Reading a nanobody interface on a DinB-like protein

The surface this nanobody covers is formed by several helical stretches and neighboring loops of a DinB-like domain-containing protein from Bacteroidota. It mixes charged side chains, hydrophobic ones and glycines that leave the backbone exposed. Every structure and outcome here is computed, and none has been tested by experiment.

Target sequence: MQNSINKIRQVRLFILRQLDGLSNEQLNRIPEGFNNNIIWNIAHLICAGQGLSYLRSGLPATVDQKYIVPFRTGTKPEGIIADAETDTIKELFINSIDDMERDYNNSIFQQQTYTPSEGIQKGYGITLSNIDDALDFLLYHEGLHSGQILALKRLVV

Starting nanobody: QVQLQESGGGLVQAGGSLRLSCVASGRTSSGDERVWFRQAPGKERKFVAAIDDAVTLYAESVKGRFTISRDNAKNTVHLQMNSLKPEDTAVYYCHSFIGYLQRHYWGKGTQVTVSS

Predicted complex (target, then binder):
């Protein structure tokens, strides 16, 4: 369990290193044949992390809803995200995992009733019954979007 | 196939209340996300509130005044709108995204007009 949160952090640090040298235009670019971009995928990981951990545990998110609502599953970029906001998203990418680790280690999630995602059950046949199940799934989800980010990077460099 | 039908719009004085409903027909799951958007004349469509099987989200402009809820027995999602203001005047649209199908469904909208 502690191992899953640390692995998620390391994957996010790896992702941030892949962004080194990319301009804000490259982060925002939607390559032909794609419906999203690198910065949307980063923000989507923040959104999914908050959703499957805090919100499904009946707890408030630790990031502003403006970094959740536009990046929910099924959304797409609807404009250019400015440099100041892409910088904030990169900071939240790590800070939100630090918050999650703190609250996990203080047993905040474990004291809550967890509500499984019906969407994940229908889509994957997987039932996430508690925070530990959610963290295991989130590690997979980080990998899924890391792959998408690497593919997008090849198309914008 | 999913069809979404909104109802409950109308004309109301500022400070009043309305309850919108979005009925799904042909639907396959109670856990599918349902979202209310609104669009004022000449403006972009804006997010209002979302619900899936357990999680609710609200735009900051409506937090504390609007409540989204689900009635699974009737395949209906409600938006209870209290303390209405003239700036809430818009066509309200119900939307659903079904992730495993990658499909978006929209209702035709219901007009809400709040007079001062």
């Amino acid at each position: 369990m502690q191992n899953s949160i640390n692995k998620i952090r390391q994957v996010r640090l790896f992702i941030l290193r892949q962004l080194d040298g990319l301009s804000n235009e490259q982060l925002n670019r939607i390559p032909e044949g794609f419906n999203n971009n690198i910065i949307w995928n980063i923000a989507h990981l923040i959104c999914a992390g908050q959703g499957l951990s805090y919100l499904r545990s009946g707890l408030p998110a630790t990031v502003d809803q403006k970094y959740i609502v536009p990046f929910r599953t099924g959304t797409k970029p609807e404009g250019i995200i400015a440099d100041a906001e892409t910088d904030t998203i990169k900071e939240l990418f790590i800070n939100s995992i630090d918050d999650m680790e703190r609250d996990y280690n203080n047993s905040i999630f474990q004291q809550q009733t967890y509500t499984p995602s019906e969407g994940i059950q229908k889509g994957y046949g997987i039932t996430l019954s508690n925070i530990d199940d959610a963290l295991d799934f989130l590690l997979y989800h980080e990998g899924l979007h890391s792959g998408q980010i690497l593919a997008l990077k090849r198309l914008v460099v | 196939q999913v069809q979404l039908q909104e109802s409950g719009g109308g004309l109301v004085q500022a400070g009043g209340s309305l309850r919108l409903s979005c009925v799904a027909s042909g639907r396959t799951s109670s856990g599918d996300e349902r979202v209310w958007f609104r669009q004022a004349p000449g403006k972009e469509r804006k997010f209002v509130a979302a619900i899936d099987d357990a999680v609710t989200l609200y735009a900051e402009s409506v937090k504390g005044r609007f409540t989204i809820s689900r009635d699974n027995a009737k395949n209906t999602v409600h938006l209870q709108m209290n303390s209405l203001k003239p700036e809430d005047t818009a066509v309200y649209y119900c939307h659903s995204f079904i992730g495993y199908l990658q499909r978006h469904y929209w209702g035709k909208g219901t007009q809400v007009t709040v007079s001062s």

Residues are numbered sequentially along each chain, without an antibody numbering scheme. In the starting model, CDR1 lies by target E118, K122 and R72, CDR2 by L55, R56, Q65, T115 and E118, and CDR3 by T73, G74 and K122. Framework F47 rests on target V69. All substitutions are in the nanobody, and each mutant is compared with the template, the best design so far.

1. What does G31K/E33T do in CDR1? Prediction: the effect is strongly negative. In the template, the backbone of G31 hydrogen-bonds to target E118, and E33 forms a salt bridge with target R72. The mutant cannot be placed reliably on the target. Lysine may crowd a spot suited to glycine, but the two substitutions cannot be judged separately.

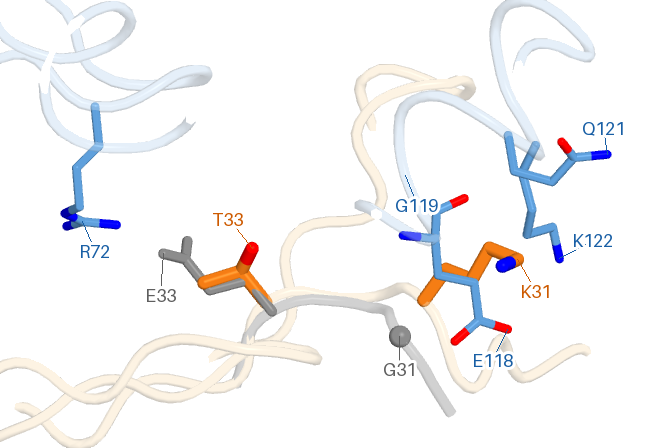
G31K/E33T overlaid on the template's pose near target R72, E118 and K122, with old side chains gray, new ones orange and target residues blue. In every panel, a dashed line is a polar contact in that particular model; a bond that most other predictions lack is treated as absent in the text.

2. How does Y100E in CDR3 fare? Prediction: it greatly destabilizes the complex. Y100 lies against target K122, and although glutamate could in principle pair with that lysine, no dependable binding mode emerges. The ring's broad contact with the lysine's hydrocarbon stem probably matters more than an opposite charge.

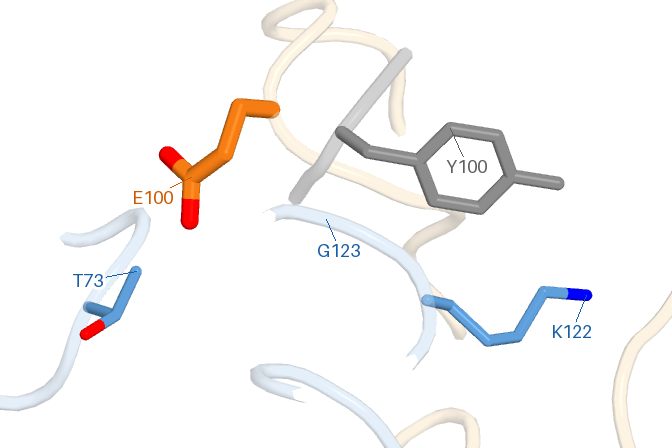
Y100E overlaid on the template's pose, beside target T73, K122 and G123.

3. What follows from D52T/H104R? Prediction: the pair is highly deleterious. D52 in CDR2 forms a salt bridge with target R56, while H104 in CDR3 rests on target G74. The mutant's placement is too uncertain to read new contacts. Losing the charge pair is a plausible cause, though the long arginine may also fit poorly.

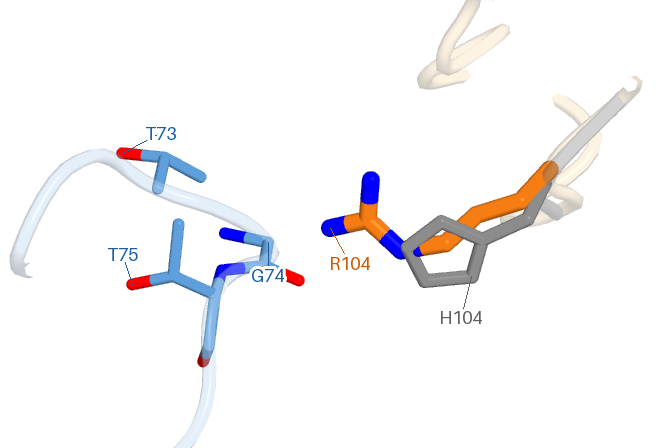
H104R overlaid on the template's pose, near target T73, G74 and T75.

4. What is the effect of R27E/V55I? Prediction: it is positive, and the mutant becomes the template. Position 27 in CDR1 makes no lasting target contact with either side chain. In CDR2, I55 sits against target L55 and R56, as valine did. Its extra carbon may fill this patch better, although the charge reversal at 27 could contribute indirectly.

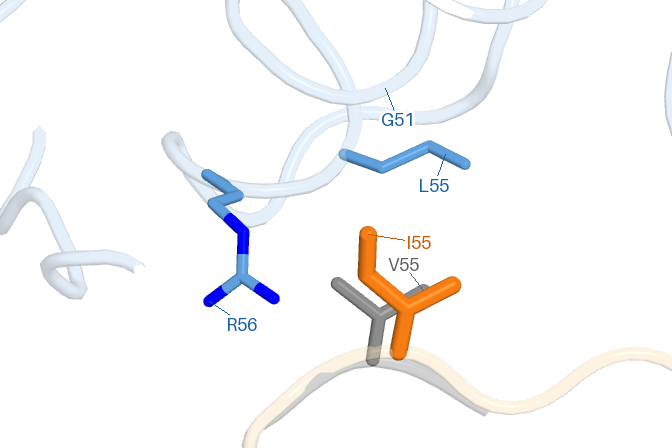
V55I beside target G51, L55 and R56.

5. What happens with A54Y/F97M? Prediction: the complex is sharply destabilized. A54 in CDR2 touches target T115, and F97 in CDR3 covers target T73 and G74. No trustworthy pose is found for the mutant. Tyrosine may be too large for the alanine's place, or flexible methionine may be a poor replacement for a flat ring.

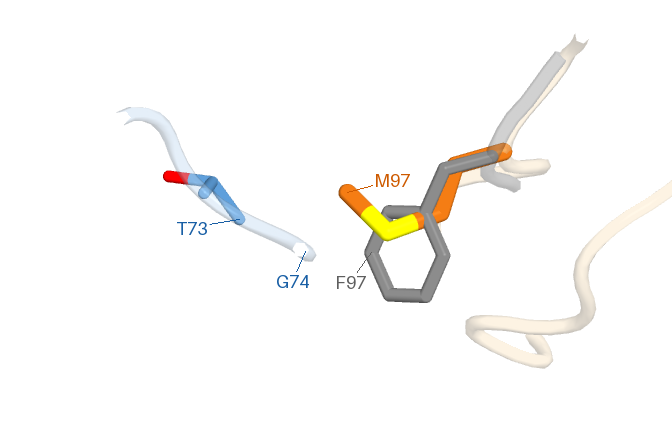
F97M overlaid on the template's pose, next to target T73 and G74.

6. How does G31Y/I55A compare? Prediction: it is strongly deleterious. The template's G31 backbone bond to target E118 and I55 contact with target L55 and R56 give way to an unresolved binding mode. Alanine offers less hydrophobic surface, and bulk at 31 again accompanies a steep decline, but either substitution could be responsible.

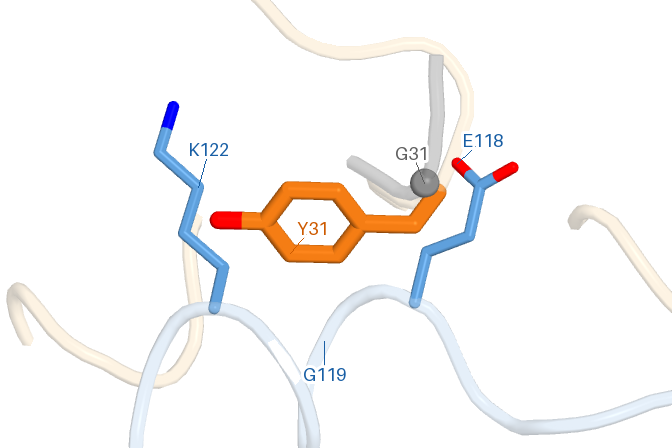
G31Y with target E118, G119 and K122.

7. What comes of E33Q/F97N? Prediction: the effect is negative. Q33 still touches target R72 but cannot form the salt bridge. N97 hydrogen-bonds to the backbone of target T73 and stays against G74. The nanobody shifts, bringing its L57 onto target L55 and its Y100 onto target G123, while Y58 loses its backbone hydrogen bond to target Q65. The new contacts apparently do not make up for what is lost.

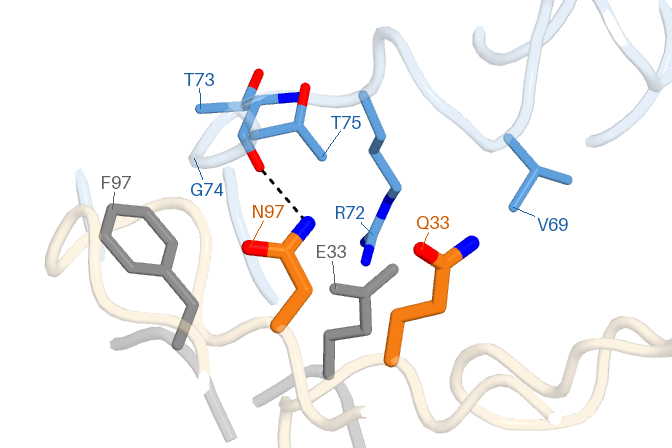
E33Q/F97N among target V69, R72, T73, G74 and T75.

8. What does G99W in CDR3 do? Prediction: it stabilizes the complex, so it is carried forward. G99 has no persistent target contact, whereas tryptophan lies against target T73, G119, G123 and Y124. The target's glycines leave room for a large flat ring to approach the helix backbone, which likely buries previously unused surface.

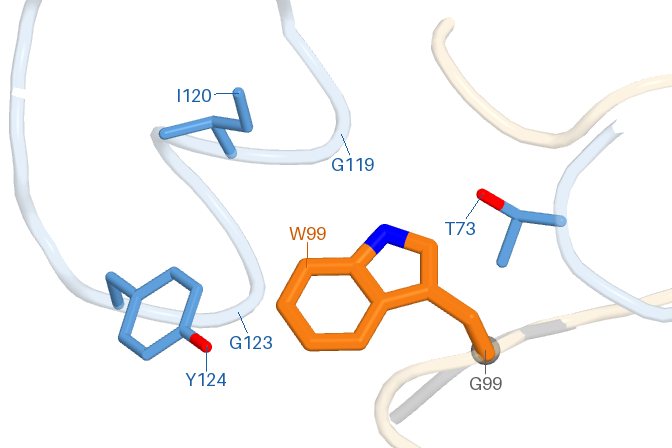
G99W with target T73, G119, I120, G123 and Y124.

9. And F97Y, in the same loop? Prediction: the substitution is beneficial and joins the template. Tyrosine covers target T73 and G74 just as phenylalanine did, and nearby W99 gains a hydrogen bond to the backbone of target G119. The added hydroxyl has no evident target partner, so it may act by subtly settling the loop.

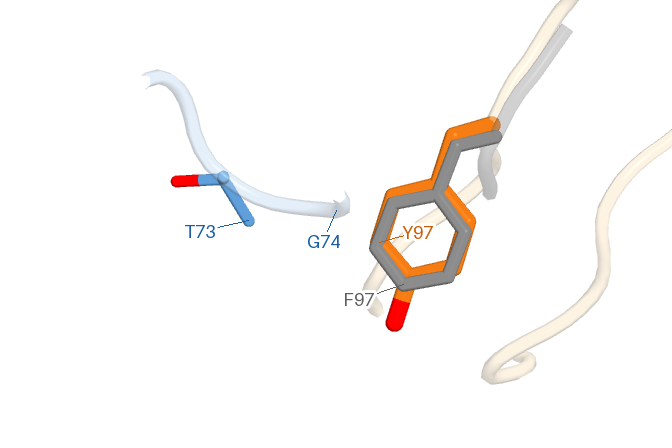
F97Y beside target T73 and G74.

10. How does the complex respond to I55R? Prediction: the effect is large and negative. Arginine keeps the contact with target L55 but loses the one with R56, which nanobody A54 now touches. A positive charge near target R56 is probably unwelcome, and a long, flexible chain may fit less snugly than isoleucine.

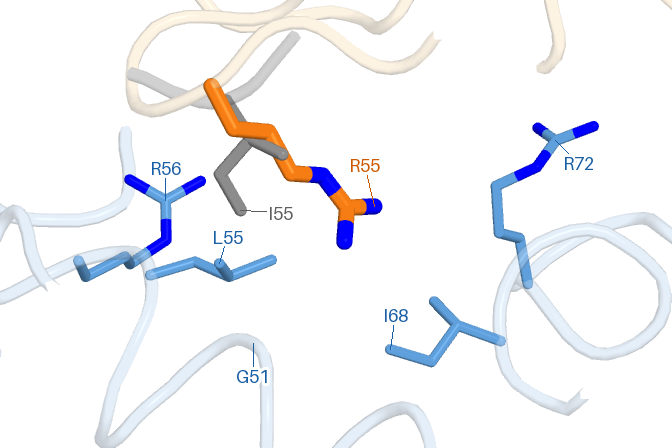
I55R among target G51, L55, R56, I68 and R72.

11. What about D53K/Y97N? Prediction: the pair destabilizes the complex. D53 in CDR2 pairs with target R56 and hydrogen-bonds to the backbone of target E118, despite lying near that residue's negative charge. K53 trades these for a salt bridge with E118 and contact with T115. N97 only grazes target T73 and G74. Nanobody S30 loses its hydrogen bond to E118. W99 loses its G119 bond and G123 contact while reaching target I120, and Y100 meets G119. The new charge pair seems insufficient to offset these combined losses.

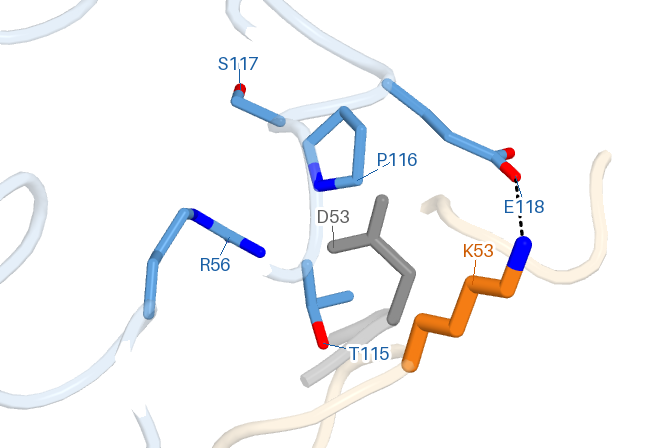
D53K near target R56, T115, P116, S117 and E118.

12. What does S30G/E33N in CDR1 bring? Prediction: the effect is positive, making this the new template. S30 hydrogen-bonded to target E118, whereas G30 merely brushes E118 and K122. N33 gives up the salt bridge with target R72, and A54 leaves target T115. These losses do not explain the gain, though glycine might let the loop relax. The R72 salt bridge is evidently dispensable in this setting.

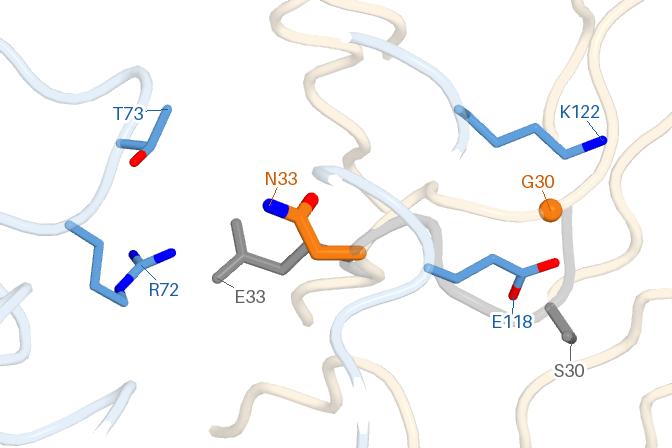
S30G/E33N with target R72, T73, E118 and K122.

13. What results from D53F/I55L in CDR2? Prediction: the mutant is severely destabilizing. F53 lies on target L55, R56 and T115, without aspartate's salt bridge or backbone bond. The nanobody shifts, and its L55 touches target L55, Q65, I68 and V69. D52 switches from target R56 to R72, while D32 takes over at R56. G31 loses its bond to target E118, and F47 leaves target V69. Removing D53 may release an anchor, though the leucine's role is not separable.

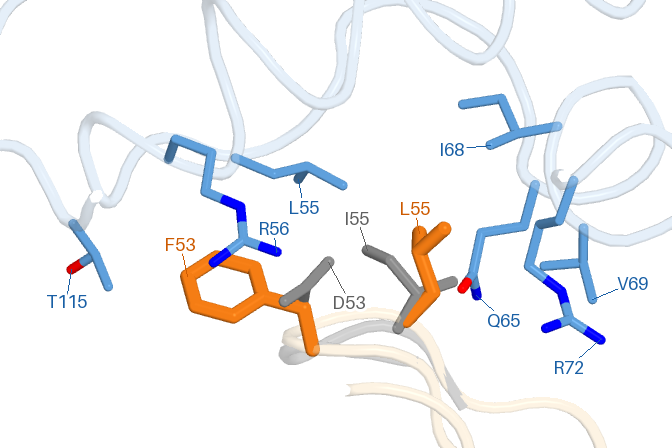
D53F/I55L with the old binder overlaid on the new pose, near target L55, R56, Q65, I68, V69, R72 and T115.

14. What is the effect of S29W in CDR1? Prediction: it is neutral, and the template stays. S29 now only skims target K122, and tryptophan makes no stable contact. A large ring presumably adds little where it finds no surface to cover.

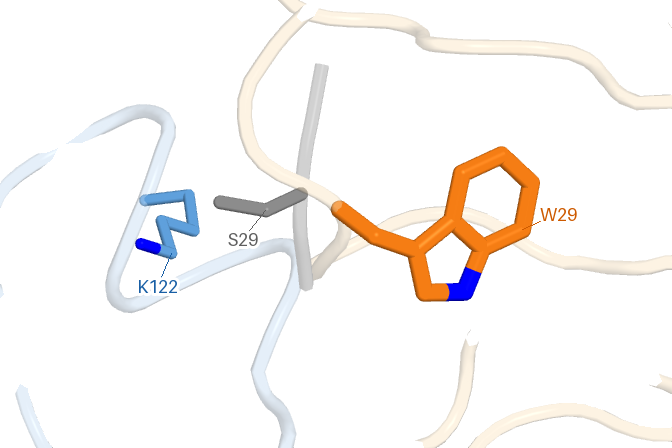
S29W near target K122.

15. How does A59T in CDR2 fare? Prediction: the change is essentially neutral and is not kept. A59 has marginal contact with target Q65, and threonine has no consistent partner, suggesting a tolerant position at the interface's edge.

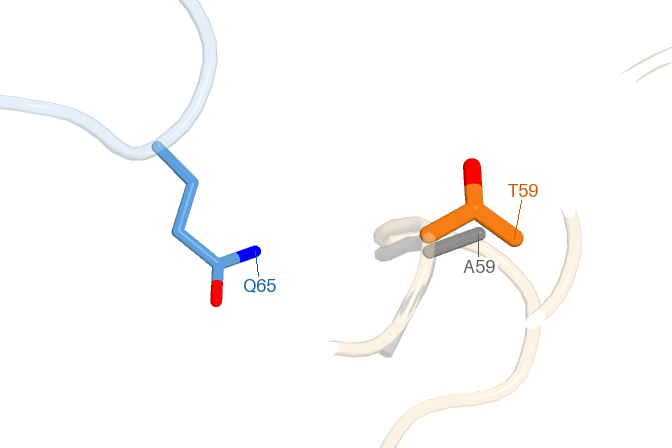
A59T near target Q65.

The best design is mutant 12, which carries R27E/S30G/E33N/V55I/F97Y/G99W. Its modelled interface is confident, and it is predicted to be far better than the starting nanobody.

Final sequence: QVQLQESGGGLVQAGGSLRLSCVASGETSGGDNRVWFRQAPGKERKFVAAIDDAITLYAESVKGRFTISRDNAKNTVHLQMNSLKPEDTAVYYCHSYIWYLQRHYWGKGTQVTVSS

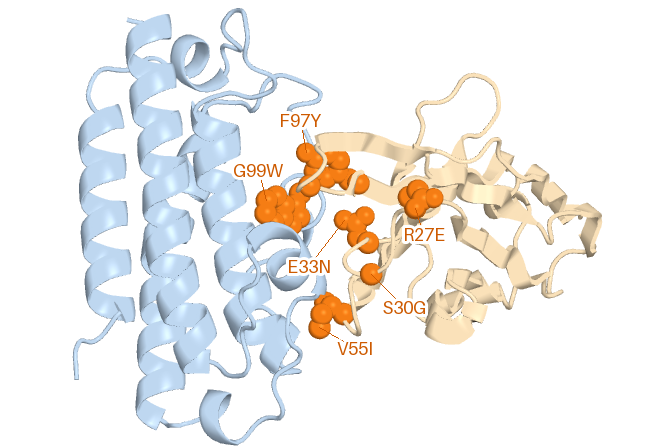
The final complex, with the target pale blue, the nanobody pale orange and side chains that differ from the start as orange spheres.

For this target, the predictions favor an aromatic CDR3: tyrosine at 97 over target T73 and G74, tryptophan at 99 against T73, G119, G123 and Y124, and tyrosine at 100 on K122 and G123. In CDR2 they favor aspartates at 52 and 53 facing target R56, with a branched hydrophobic residue, isoleucine here, at 55 on target L55 and R56. The favored design also keeps G31 and Y58 for backbone hydrogen bonds to target E118 and Q65, F47 and L57 on target V69, and H104 on target G74. Positions 29 and 59 appear tolerant, and 33 need not be acidic.

The clearest substitutions to avoid are glutamate at 100 and arginine at 55. Bulk at 31 or 54, loss of either aspartate, loss of the ring at 97, alanine or leucine at 55 and arginine at 104 are also disfavored, though that evidence comes only from paired substitutions.